# Fitting a nanobody to a helical face of a Spo0A domain protein

The site on this target, a sporulation initiation factor Spo0A C-terminal domain-containing protein, posed a problem of shape and charge. Its helices presented methionines, aliphatic side chains and aromatic rings, with acidic residues alongside. A binder had to cover that oily surface closely while offering the acids suitable partners.

The target sequence: MSMMSIYQKIAEAHGVSAEEVKKDMQAAIDHAYKSKHKSGIEKAYLNSVPRKGEIPTPEEFIVYAVRQMKKDS

The starting nanobody: EVQLVESGGGVVQPGGSLRLSCVASRIDISNDVMAWYRQTPGNQRDWLATILFNVVPMYADSVKGRFTVSRDNAKNTVYLQMNSLRPEDTALYYCRDVLRDYWGQGTLVTVSS

All structures and binding outcomes were computed by a model, and none was measured. Numbering runs sequentially along each chain, without an antibody scheme, and CDR1 to CDR3 are the nanobody's binding loops. Each mutant was made from, and compared with, the best design so far, called the parent sequence.

## 1. Positions 58 and 99

The first mutant changed methionine 58 to tyrosine in CDR2 and leucine 99 to aspartate in CDR3. The methionine had rested against target Ile62 and Val66, the leucine against target Tyr45 and Leu46. By the model, this mutant was less likely to bind, and it could not be placed reliably. Burying a charge among nonpolar groups may have been costly, though the tyrosine could also have contributed.

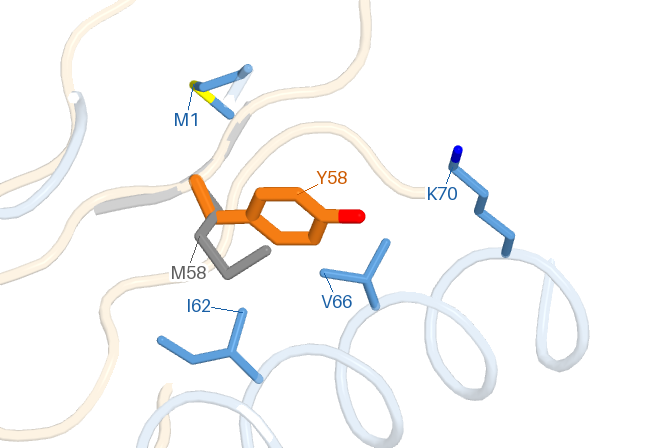
Methionine 58 to tyrosine, overlaid on the parent's pose, with the old side chain gray, the new one orange, and target Ile62, Val66 and Lys70 blue. Each close-up shows one of several predicted models, with close polar atoms joined by dashes; the text goes by what most predictions agree on, which may be fewer bonds.

## 2. Positions 31 and 101

Next came asparagine 31 to threonine in CDR1 and aspartate 101 to threonine in CDR3. The asparagine had hydrogen-bonded to target His31, while the aspartate only grazed target Ile41. The mutant was predicted to bind more weakly. With no dependable structure, the cause remained open.

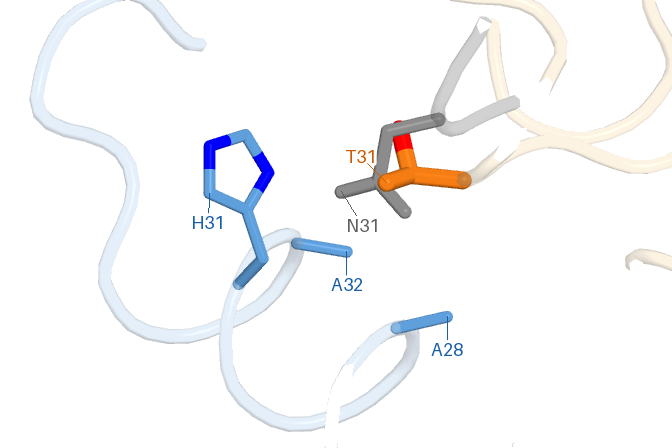
Asparagine 31 to threonine, beside target Ala28, His31 and Ala32.

## 3. Positions 31, 50 and 99

This mutant combined asparagine 31 to serine, threonine 50 to valine in CDR2, and leucine 99 to valine. The asparagine had touched target His31, the threonine target Met69, and the leucine target Tyr45 and Leu46. The model judged binding less likely and left the arrangement uncertain. A shorter side chain at 99 might have missed its partners, but no edit was isolated.

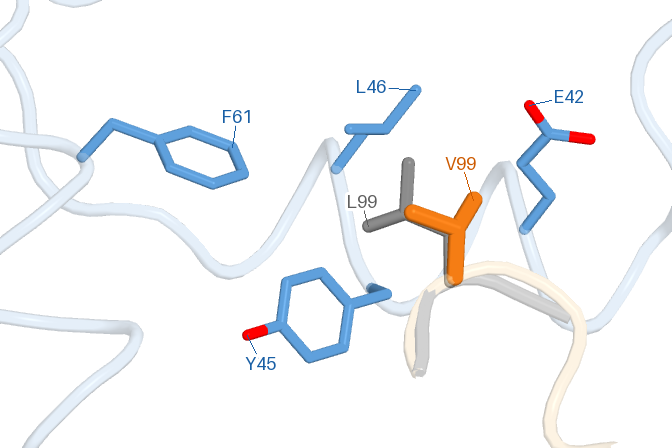
Leucine 99 to valine, overlaid on the parent's pose near target Tyr45 and Leu46.

## 4. Position 31

A lone edit, asparagine 31 to arginine, replaced the hydrogen-bond partner of target His31. Predicted binding weakened, and no clear complex emerged. Arginine's length or charge may have suited this spot poorly.

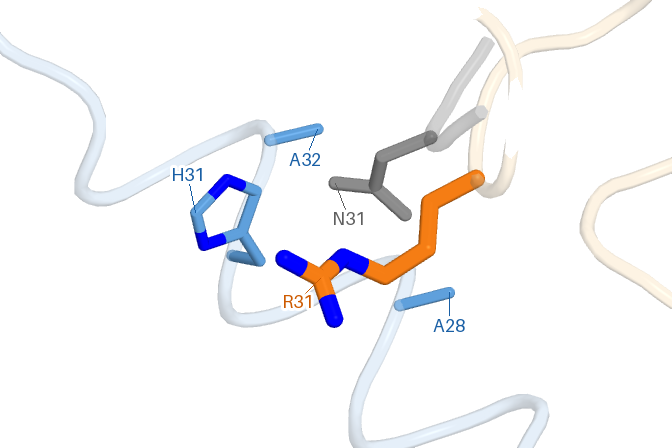
Asparagine 31 to arginine, near target Ala28, His31 and Ala32.

## 5. Positions 29 and 100

Isoleucine 29 to valine in CDR1 accompanied arginine 100 to lysine in CDR3. The isoleucine had made no lasting contact, and the arginine had formed a salt bridge with target Glu42. The mutant was predicted to bind more tightly and became the parent sequence. Lysine kept the bridge and valine stayed off the interface, so the contacts did not explain the gain.

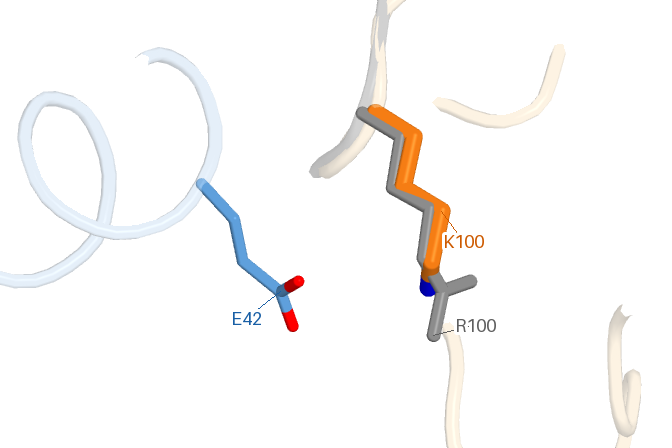
Arginine 100 to lysine, with target Glu42.

## 6. Positions 58, 96 and 100

The edits were methionine 58 to glutamate and, in CDR3, arginine 96 to histidine and lysine 100 to tyrosine. The methionine had covered target Ile62 and Val66, and the basic residues had paired with target Asp72 and Glu42, respectively. Binding was far less likely, by the model, which found no convincing placement. Removing both positive charges while bringing an acid to a nonpolar patch plausibly compounded the harm.

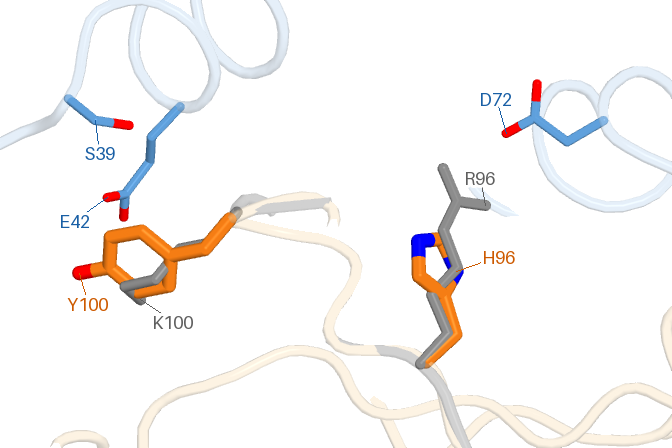
Lysine 100 to tyrosine and arginine 96 to histidine, overlaid on the parent's pose near target Glu42 and Asp72.

## 7. Positions 31, 54 and 98

Asparagine 31 to glycine came with asparagine 54 to glycine in CDR2 and valine 98 to threonine in CDR3. Binder Asn31 by now only brushed target His31, binder Asn54 had no regular partner, and the valine lay against target Tyr45 and Met69. The model found this mutant more likely to bind, and all three edits were carried forward.

Neither glycine made steady contact, and the threonine kept only target Tyr45. Binder Leu99 picked up target Leu46, while binder Trp47 lost target Lys70. Glycine's flexibility may have let the loops settle, though the credit could not be assigned. A side-chain hydrogen bond from position 31 was evidently dispensable.

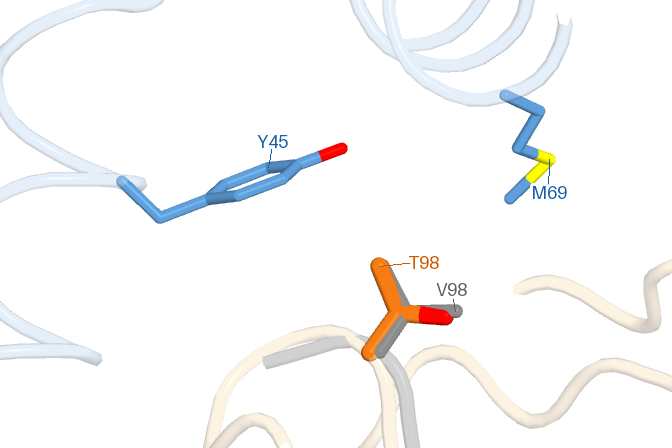
Valine 98 to threonine, beside target Tyr45 and Met69.

## 8. Positions 52, 98 and 99

This mutant carried leucine 52 to proline in CDR2, threonine 98 to isoleucine and leucine 99 to valine. Binder Leu52 had met target Met25, Phe61 and Ile62, while the CDR3 pair together covered target Glu42, Tyr45 and Leu46. It was predicted to bind far more weakly, with no trustworthy structure. Proline restricts the backbone and may have distorted CDR2, although either other edit could have mattered.

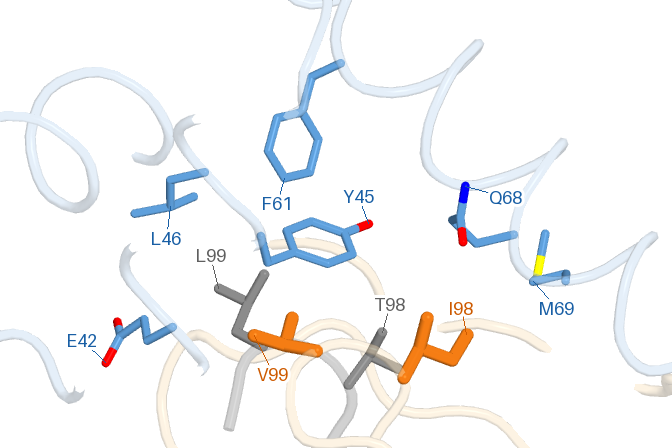
Leucine 99 to valine and threonine 98 to isoleucine, near target Tyr45, Leu46 and Met69.

## 9. Positions 50, 96 and 99

Threonine 50 to isoleucine was joined by arginine 96 to tyrosine and leucine 99 to tyrosine. The threonine had touched target Met69, the arginine target Asp72, and the leucine target Glu42, Tyr45 and Leu46. The model rated binding much less likely and could not settle on an orientation. A lost salt bridge and crowding were both plausible causes.

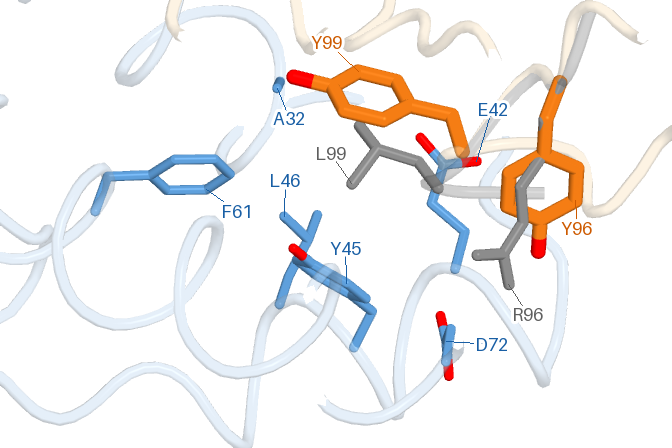
Leucine 99 to tyrosine and arginine 96 to tyrosine, overlaid on the parent's pose near target Tyr45, Leu46 and Asp72.

## 10. Position 100

Lysine 100 to arginine restored the original residue where lysine had leaned on target Glu42 and paired with its charge. This mutant was predicted to bind more weakly. The salt bridge survived, but binder Leu99 lost target Leu46. Lysine perhaps let the loop sit better, which suggested that it had contributed to the gain in mutant 5.

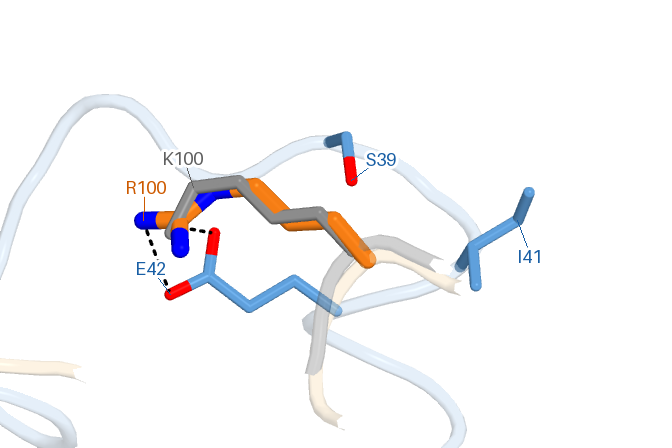
Lysine 100 to arginine, beside target Ser39, Ile41 and Glu42.

## 11. Position 50

The single edit threonine 50 to alanine altered a residue lying against target Met69. The mutant was predicted to bind far more tightly and became the parent sequence.

Alanine still touched that methionine, and binder Val33 now reached it too. In the binder's framework, Tyr37 gained a hydrogen bond to the backbone of target Met69, and Trp47 met target Val66. Trimming the side chain probably let the surfaces draw closer. The branched valine and isoleucine tried here had both appeared in poorer mutants, consistent with limited room, though other edits accompanied them.

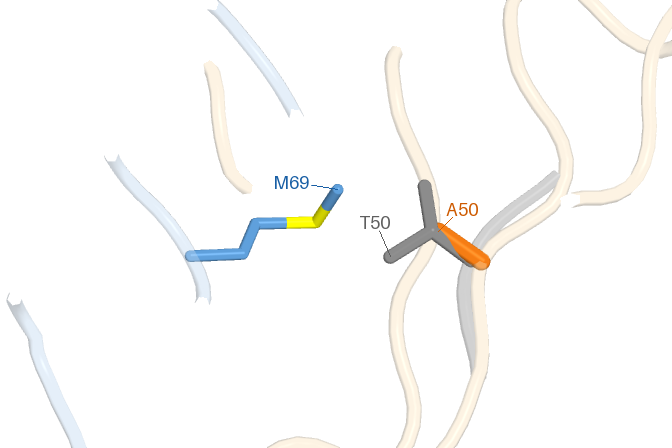
Threonine 50 to alanine, with target Met69.

## 12. Positions 52, 53 and 55

CDR2 received leucine 52 to phenylalanine, phenylalanine 53 to valine and valine 55 to aspartate. All three old residues had touched target Met25. The leucine also met target Phe61 and Ile62, and the phenylalanine target Ala28, Ile29, Ala32 and Phe61. Predicted binding was far weaker.

The nanobody shifted, and its Trp47 lost target Val66, Lys70 and Ser73. Binder Phe52 traded target Phe61 for Met69, binder Val53 retained only target Ala28, and the aspartate skimmed target His14. Binder Lys64 also approached the like-charged target Lys9. Disrupted hydrophobic packing probably drove the decline.

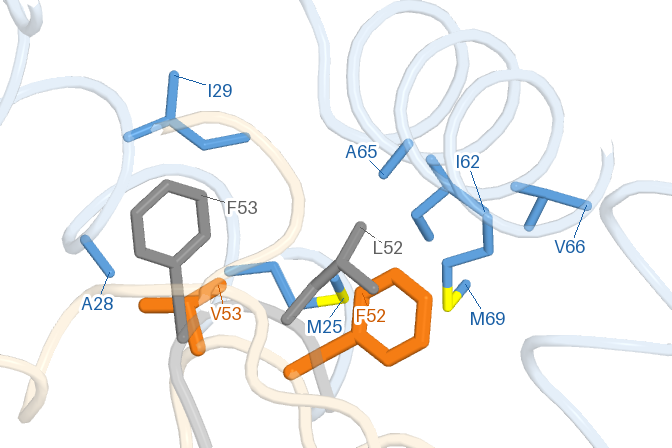
Leucine 52 to phenylalanine and phenylalanine 53 to valine, among target Met25, Ala28, Ile62 and Met69.

## 13. Positions 53 and 56

Also in CDR2, phenylalanine 53 to tryptophan was paired with valine 56 to isoleucine. The ring had nestled among target Met25, Ala28, Ile29, Ala32 and Phe61, and the valine against target Ile10 and Met25. By the model, the mutant was less likely to bind.

Tryptophan kept the same partners and isoleucine added target Tyr7 and Ile62. However, binder Val33 lost target Met69 and binder Met58 lost target Ile6. The extra bulk may have won local contacts at the expense of fit elsewhere.

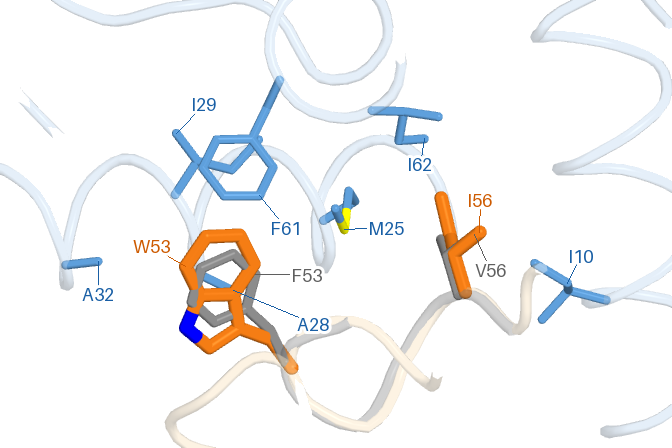
Phenylalanine 53 to tryptophan and valine 56 to isoleucine, near target Ile10, Met25, Ile29 and Phe61.

## 14. Positions 33 and 57

Valine 33 to tyrosine in CDR1 came with proline 57 to serine in CDR2. The valine had touched target Phe61 and Met69, the proline target Ile10. The model considered binding far less likely and gave no reliable geometry. Tyrosine may have been too large, or serine may have loosened the loop.

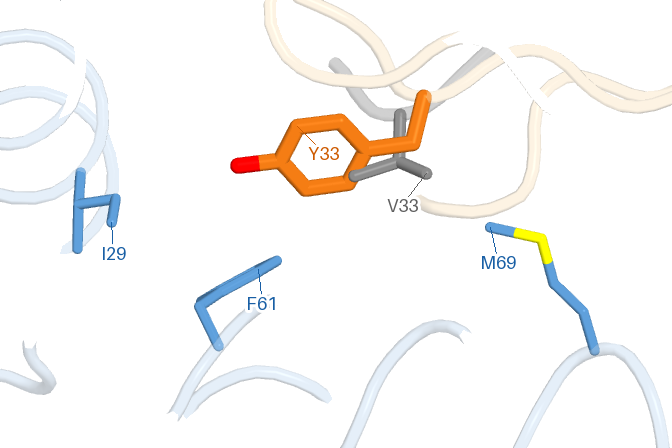
Valine 33 to tyrosine, beside target Ile29, Phe61 and Met69.

## 15. Positions 33, 56 and 96

The edits were valine 33 to isoleucine, valine 56 to proline and arginine 96 to histidine. The first valine had met target Phe61 and Met69, the second target Ile10 and Met25, and the arginine target Asp72. The mutant was predicted to bind much more weakly, and its placement was unresolved. Mostly neutral histidine would pair poorly with an acid, but crowding or backbone strain could also have been responsible.

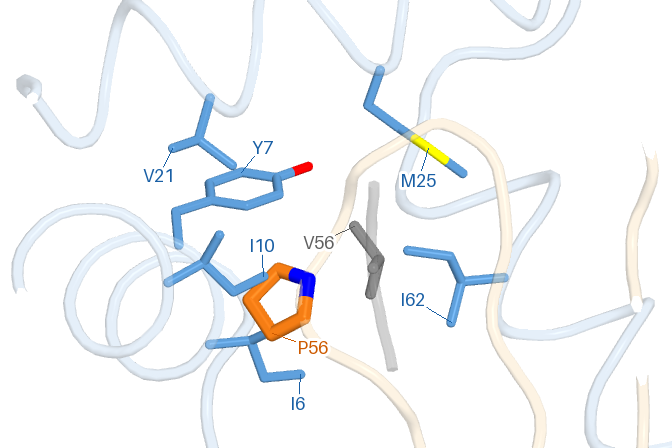
Valine 56 to proline, overlaid on the parent's pose near target Ile10, Met25 and Ile62.

## 16. Position 53

Phenylalanine 53 to valine, now made alone, replaced the ring lying among target Met25, Ala28, Ile29, Ala32 and Phe61. Binding became far less likely, by the model, with no well-defined complex. Valine was probably too small to span this patch, as its reduced reach in mutant 12 had suggested.

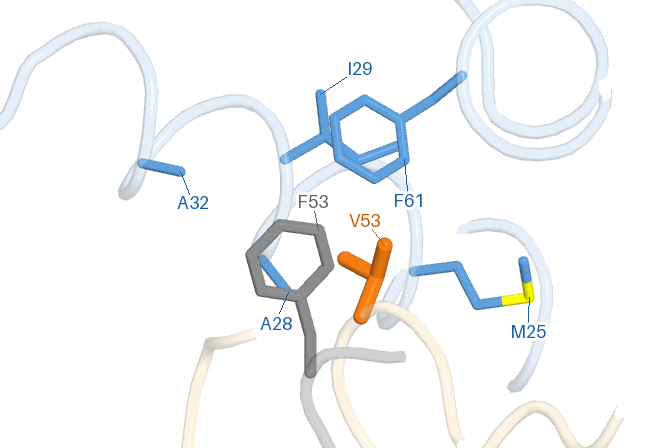
Phenylalanine 53 to valine, among target Met25, Ala28, Ile29, Ala32 and Phe61.

## What the predictions favored

Mutant 11 was the best design, predicted to bind far more tightly than the starting nanobody. It carried isoleucine 29 to valine, asparagine 31 to glycine, threonine 50 to alanine, asparagine 54 to glycine, valine 98 to threonine and arginine 100 to lysine.

Its sequence: EVQLVESGGGVVQPGGSLRLSCVASRIDVSGDVMAWYRQTPGNQRDWLAAILFGVVPMYADSVKGRFTVSRDNAKNTVYLQMNSLRPEDTALYYCRDTLKDYWGQGTLVTVSS

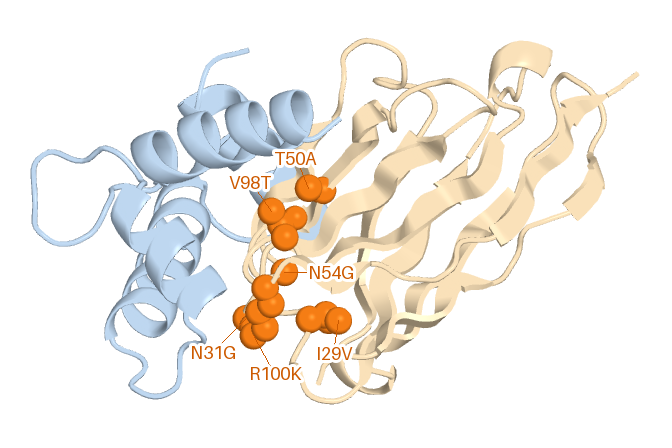
The final complex, with the target pale blue, the binder pale orange and side chains that differ from the start as orange spheres.

The predictions favored a closely fitted hydrophobic center. Binder Phe53 and Leu52 covered the patch around target Met25 and Phe61, and nonpolar residues at binder positions 55 to 58 extended that cover toward target Ile10 and Val66. A small alanine at binder position 50 was preferred, with binder Val33, Tyr37 and Trp47 joining it around target Met69.

In CDR3, the favored design set binder Thr98 and Leu99 against target Tyr45 and matched positive charges to the acids: binder Arg96 to target Asp72, and lysine in preference to arginine at binder position 100 to target Glu42.

Single edits also argued against valine at binder position 53 and arginine at 31. Combined edits warned, less directly, against acids on nonpolar patches, new prolines in CDR2, loss of binder Arg96, and added bulk where the surfaces already met.